# Mutating a nanobody against a bacteriophage CI repressor helix-turn-helix protein

The target is a bacteriophage CI repressor helix-turn-helix domain-containing protein from Parapedobacter.

Target sequence: MQNDKGVEINQRFFYALDKLVSEGSLKSARAFCMENDYLVTNLSRLRKEPSREFPLHLLEALVKDYGVSGDWLLTGKGHIIKKSLYM

Starting nanobody, numbered sequentially along the chain: QVQLQESGGGLVQAGGSLRLSCAASGRTLSSYNFGWFRQAPGTEREFVAAILWKSGRTYYADSVKGRFTISIDKAKNTVYLQMNSLKPEDTAVYYCAAARGTFSPGDDVYWGQGTQVTVSS

Every structure and binding outcome here comes from prediction, and none has been measured.

## R57V

Is R57V, in CDR2, a downgrade from the starting design, our first template? Yes, a predicted downgrade. The binder's Arg57 forms a salt bridge with target Glu23, hydrogen-bonds to the backbone of Tyr66 and rests against Ile81. Valine, short and nonpolar, only grazes Tyr66, and the binder's Ser55 loses its backbone hydrogen bond to target Asp65. The position seems to need reach and a hydrogen-bond donor.

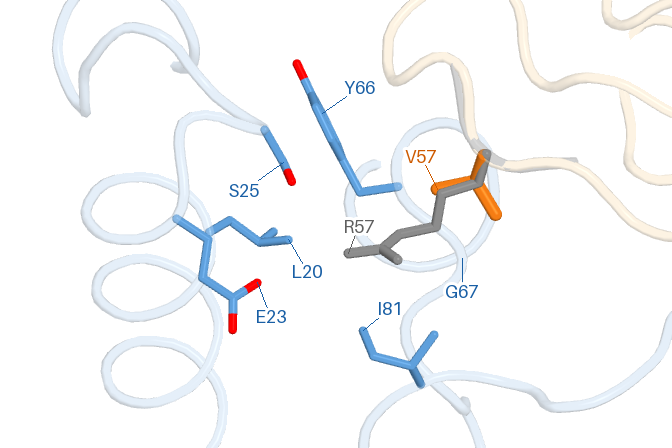
R57V near target Glu23, Tyr66 and Ile81, with the old side chain gray, the new one orange and target residues blue. Here and below, any dashes link polar atoms that lie close in one sampled model; the discussion ignores those that don't recur across predictions.

## L52I, R57L and F103L

How do L52I and R57L in CDR2, with F103L in CDR3, change binding? They erode predicted binding severely, and no reliable complex emerges. In the template, Leu52 lies against target Tyr66 and Phe103 against target Met87. Leucine cannot reproduce Arg57's polar bonds, but the blame cannot be divided among the mutations.

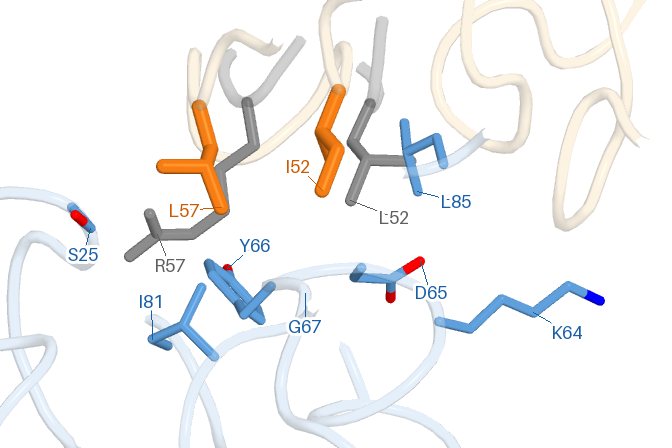
R57L and L52I near target Asp65, Tyr66 and Ile81.

## L52I, Y59P and T102V

What would you expect from L52I and Y59P in CDR2, with T102V in CDR3? Probably weaker binding, by prediction. The pose shifts, and binder residue 52 moves from target Tyr66 to Asp65. Tyr59 lies along the target from Lys82 to Leu85, whereas proline meets only Tyr86. Residue 102 trades target Lys64 for Asp65 and Tyr86. The new contacts apparently fail to repay the old.

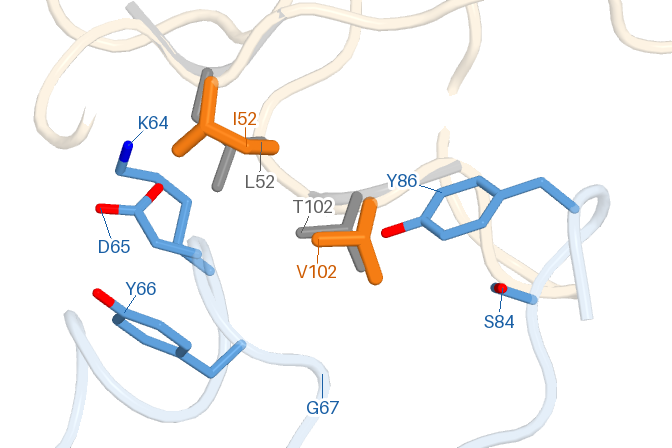
T102V and L52I near target Lys64, Asp65 and Tyr86, with the old binder overlaid on the new pose.

## L52M

Should L52M count as a step down from the template? Yes, the prediction is worse. Methionine keeps leucine's contact with target Tyr66 and adds Gly67, so the contacts do not explain the decline. Leucine's branched, less flexible shape may simply fit better.

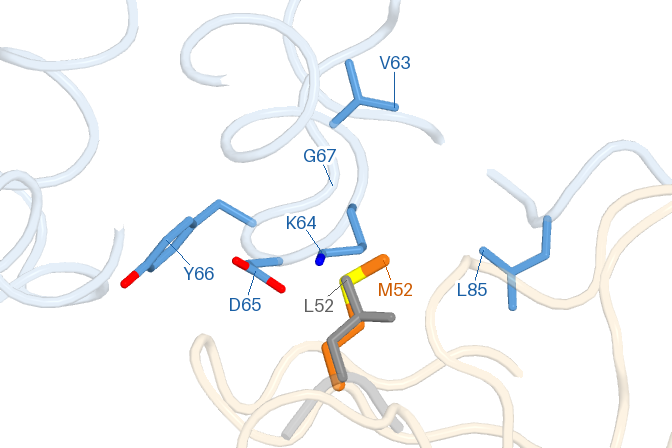
L52M near target Tyr66 and Gly67.

## F103Y

What does F103Y do to binding? It sharply erodes it in the model. Residue 103 leaves target Met87 for Leu85 and Tyr86, forming a backbone hydrogen bond with Leu85. Meanwhile the binder's Asn33, in CDR1, loses its hydrogen bond to the backbone of target Lys64, and framework Phe47 exchanges target Leu85 and Met87 for Tyr86. One added hydroxyl seems enough to rearrange how the target's tail is held.

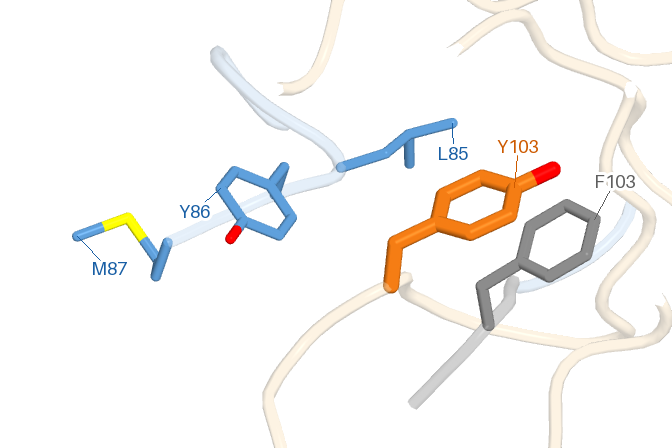
F103Y near target Leu85, Tyr86 and Met87.

## L52I, R57L and D107G

What might L52I and R57L do alongside D107G in CDR3? Probably weaken binding greatly, the prediction says. Ile52 meets target Asp65 and Leu85 instead of Tyr66, Leu57 loses arginine's polar bonds, and Asn33 again lets go of target Lys64. Binder residue 107 has no lasting target contact in either form, so suspicion falls on CDR2, without proof.

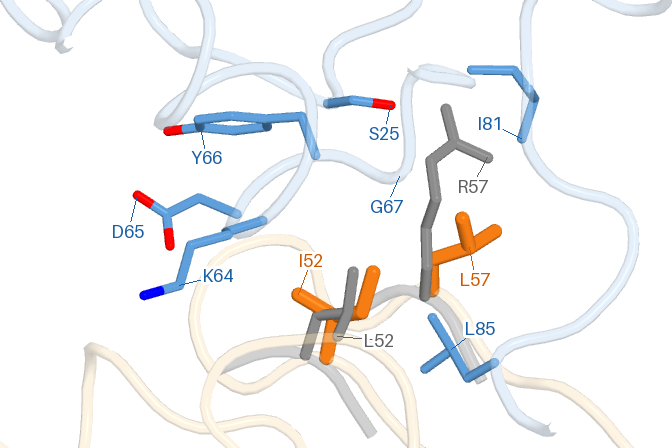
R57L and L52I near target Asp65, Tyr66, Ile81 and Leu85.

## Y59L

Is Y59L a downgrade? Yes, and a large one by prediction. Tyrosine spans target Lys82, Lys83, Ser84 and Leu85, while leucine reaches only Leu85. Ser55 also loses its backbone bond to target Asp65, although Phe103 picks up target Leu85. A broad ring probably supports this extended stretch better than a smaller aliphatic group can.

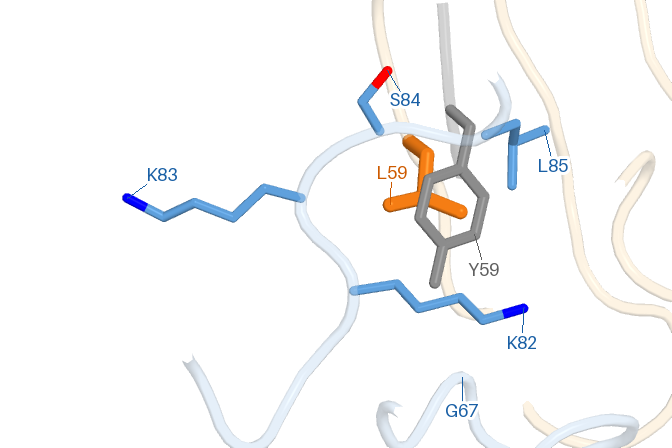
Y59L beside target Lys82 through Leu85.

## S31Y, N33Q and F103T

How does binding respond to S31Y and N33Q in CDR1, together with F103T? It falls steeply in the prediction, with no dependable pose. Tyrosine adds bulk where Ser31 brushes target Lys64, glutamine lengthens the side chain that bonds to Lys64's backbone, and threonine removes the ring beside target Met87. Any of these could be responsible.

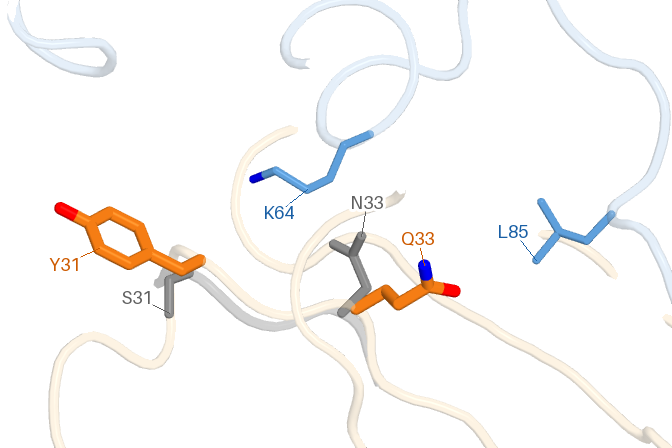
N33Q and S31Y near target Lys64 and Leu85, overlaid on the template's pose.

## L52D, K54Y and R57Q

What would you expect L52D, K54Y and R57Q, all in CDR2, to do? Probably weaken binding a great deal, as modelled. The binder cannot be placed with any assurance. The template's Lys54 touches target Glu35 and forms a salt bridge with Asp65. This variant removes both that positive charge and Arg57's while adding a negative one, plausibly a poor match for an acidic patch.

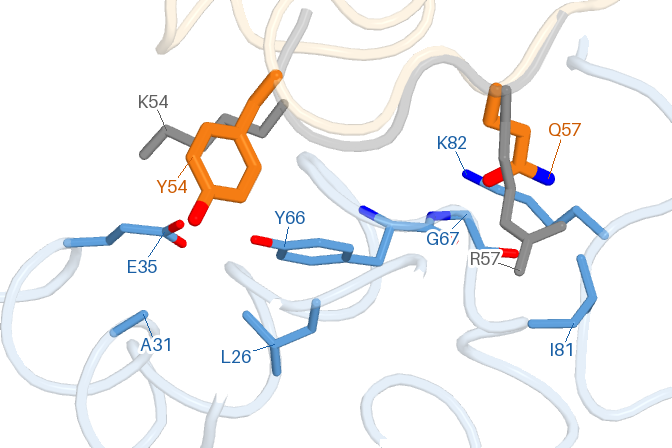
R57Q and K54Y near target Glu35, Tyr66 and Ile81, overlaid on the template's pose.

## R57H

Does R57H rank below the template? No, it is predicted to be essentially a lateral move. Histidine hydrogen-bonds to target Glu23 and Ser25, and keeps both the bond to Tyr66's backbone and the contact with Ile81. Ser55 loses its hydrogen bonds to target Asp65, while Lys54 gains contact with Tyr66. Set beside valine, this suggests that hydrogen bonds can stand in for the salt bridge. The template keeps arginine.

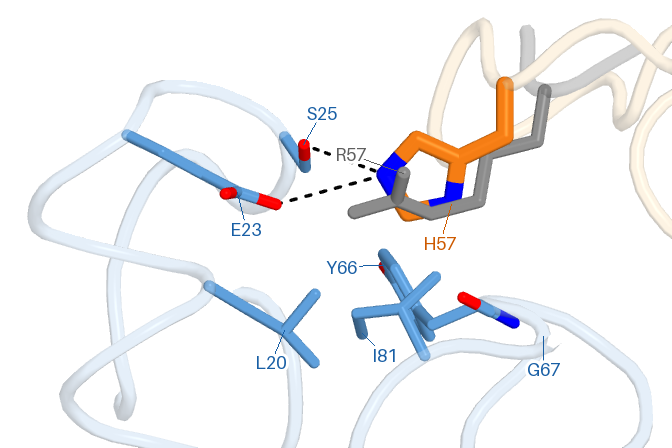
R57H near target Glu23, Ser25, Tyr66 and Ile81.

## R100N

How does R100N, in CDR3, change binding? It boosts predicted binding. Both side chains only skim target Lys64, and the binder's Phe47 loses contact with target Leu85, so the contacts offer no explanation. Removing a positive charge near a lysine may ease repulsion. This variant becomes the template.

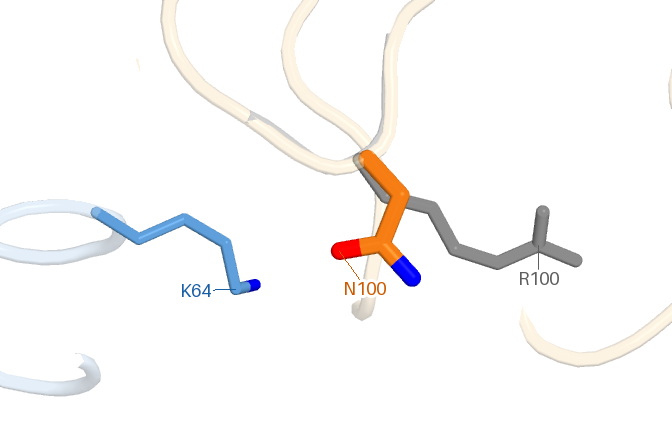
R100N near target Lys64.

## K54E, R57F and G101E

What should happen with K54E, R57F and, in CDR3, G101E? Probably much weaker binding, since the prediction deteriorates and yields no trustworthy pose. Glu54 would put a negative charge opposite target Asp65, and Phe57 cannot hydrogen-bond to target Glu23 or Ser25 as arginine does in this template. Gly101 makes only glancing contact with target Lys64, and its mutation's share is unknown.

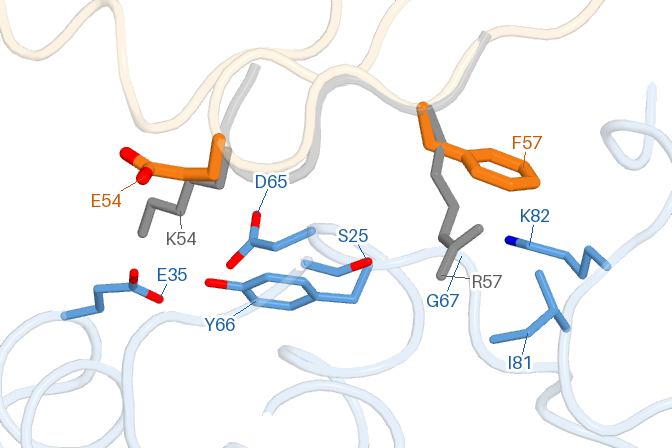
R57F and K54E near target Glu35, Asp65 and Tyr66, overlaid on the template's pose.

## L52R

Would you call L52R a downgrade? Yes, a severe predicted one, leaving no credible complex. Although target Asp65 is nearby, Leu52's partner is Tyr66. A long, charged side chain probably cannot settle into the space that leucine fills.

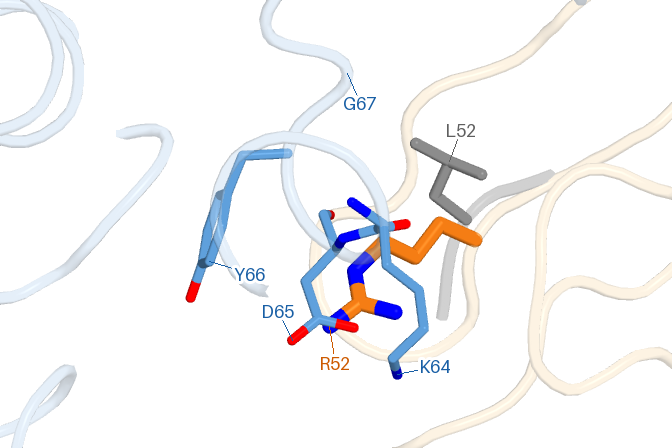
L52R near target Asp65 and Tyr66, overlaid on the template's pose.

## S55A, T102L and S104P

What do S55A in CDR2, and T102L and S104P in CDR3, do to binding? They boost it in the model. Leu102 keeps threonine's contacts with target Lys64 and Leu85 and extends to Val63 and Lys82. Pro104 leans on target Tyr86, where serine had no steady partner. Ala55 stays against target Tyr66 but gives up serine's hydrogen bonds to Asp65.

Elsewhere, the binder's Tyr59 gains a hydrogen bond to the backbone of target Lys82, and Asn100 bonds to Lys64 as Ser31 releases it. Added nonpolar contact and a stiffer loop could explain the gain, though no mutation can be credited alone. All three enter the template.

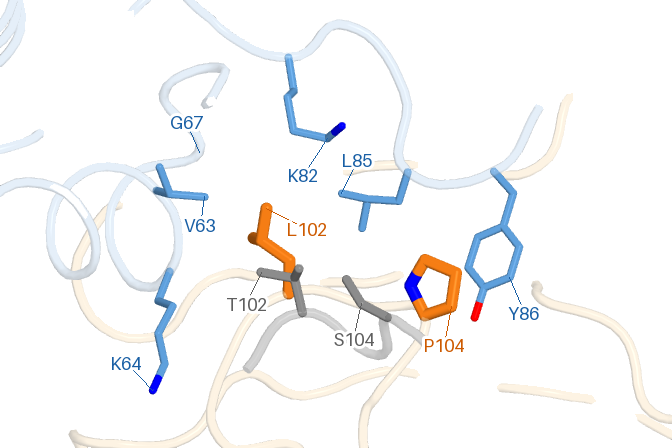
T102L and S104P near target Val63, Lys64, Lys82, Leu85 and Tyr86.

## L52N

What would you expect of L52N? Probably far weaker binding, with the prediction settling on no convincing pose. Asparagine is close to leucine in size but polar, so the contact with target Tyr66 seems to depend on nonpolar character as well as shape.

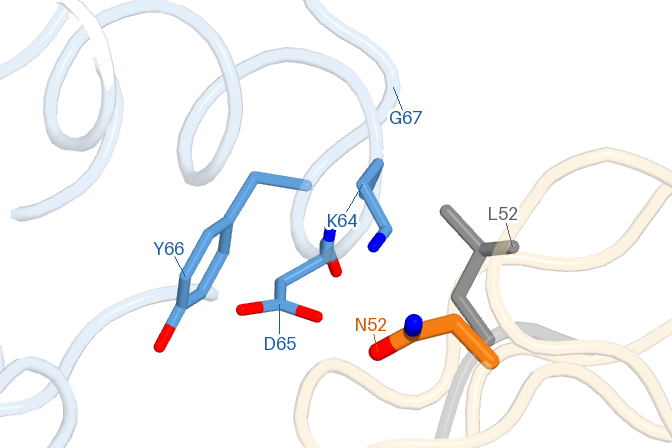
L52N near target Asp65 and Tyr66, overlaid on the template's pose.

## L52R, R57I and F103I

Do L52R, R57I and F103I together make a downgrade? Yes, a large predicted one, and the binding geometry is left uncertain. L52R was already damaging alone in the previous template. Ile57 also lacks a donor for target Glu23, and Ile103 removes the ring that now rests against target Tyr86.

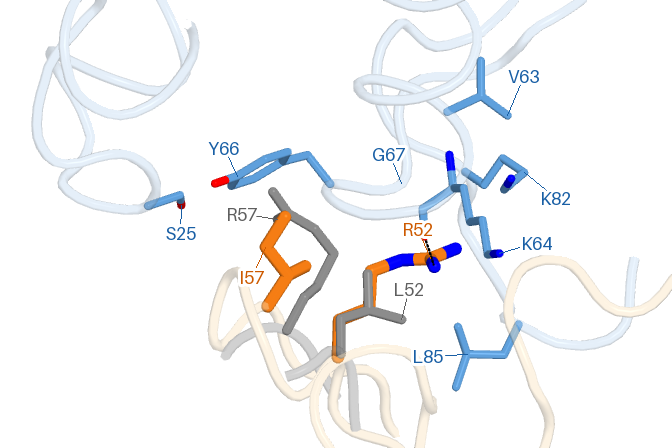
L52R and R57I near target Ser25, Lys64 and Tyr66.

## G101D

Briefly, how does G101D change binding? It erodes predicted binding. Aspartate might seem a natural partner for target Lys64, but like glycine it only grazes that residue and forms no salt bridge. The contacts leave the loss unexplained, though an unpaired charge at the interface could be costly.

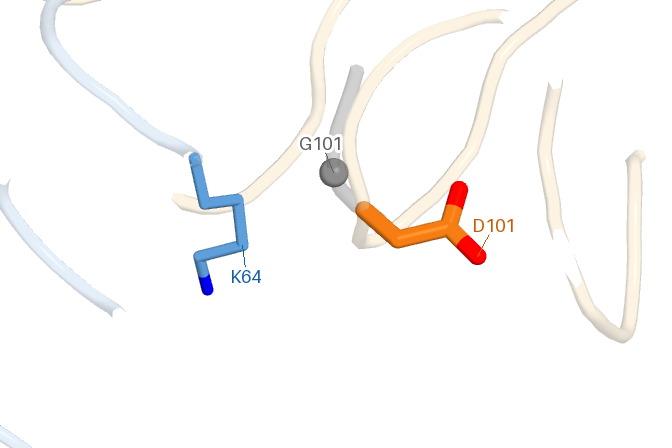
G101D near target Lys64.

## G101A

What, if anything, would G101A do to binding? Probably nothing, according to the prediction. Alanine also just skims target Lys64. The binder's Ser31 and Ala55 regain backbone hydrogen bonds to target Lys64 and Asp65, respectively, while Leu102 loses target Val63 and Lys64, and these shifts may cancel. The template keeps glycine.

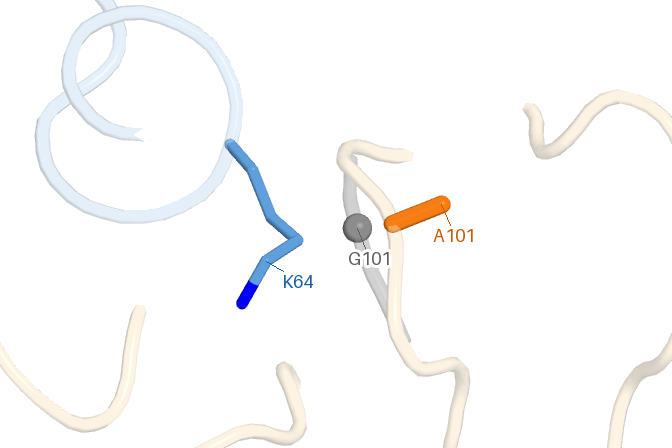
G101A near target Lys64.

## What this target wants from a binder

The best design carries S55A, R100N, T102L and S104P. Its predicted binding is far better than that of the start, and its interface is modelled with confidence.

Final sequence: QVQLQESGGGLVQAGGSLRLSCAASGRTLSSYNFGWFRQAPGTEREFVAAILWKAGRTYYADSVKGRFTISIDKAKNTVYLQMNSLKPEDTAVYYCAAANGLFPPGDDVYWGQGTQVTVSS

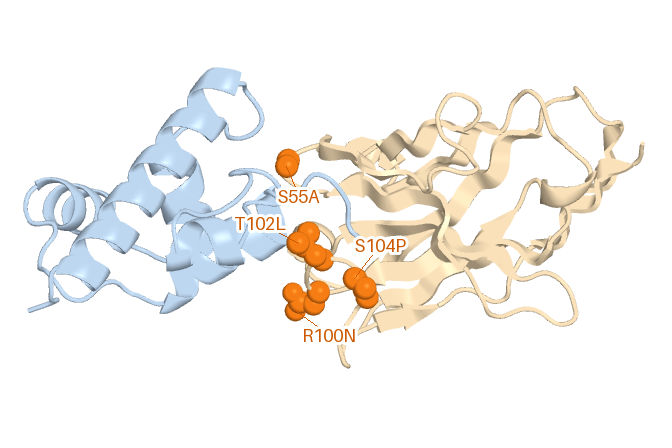
The final complex, with the target pale blue, the binder pale orange and the side chains that differ from the start as orange spheres.

The predictions favor a CDR2 with leucine at 52 against target Tyr66, a long hydrogen-bond donor at 57 (arginine, or about equally histidine) for target Glu23 and the Tyr66 backbone, and tyrosine at 59 along target Lys82 to Leu85. Lys54 pairs with target Asp65, and Asn33 in CDR1 holds the backbone of target Lys64, though neither was mutated alone.

In CDR3, they favor neutral asparagine over arginine at 100 and a small, uncharged residue at 101, both near target Lys64. Leu102 and Pro104, favored as a set with Ala55, widen the nonpolar contact toward target Val63 and Tyr86. Phe103 and framework Phe37 and Phe47 also gather around Tyr86.

They argue against polar or charged residues at 52, where even methionine falls short, and against aliphatic residues at 57, loss of the ring at 59, aspartate at 101 and tyrosine at 103.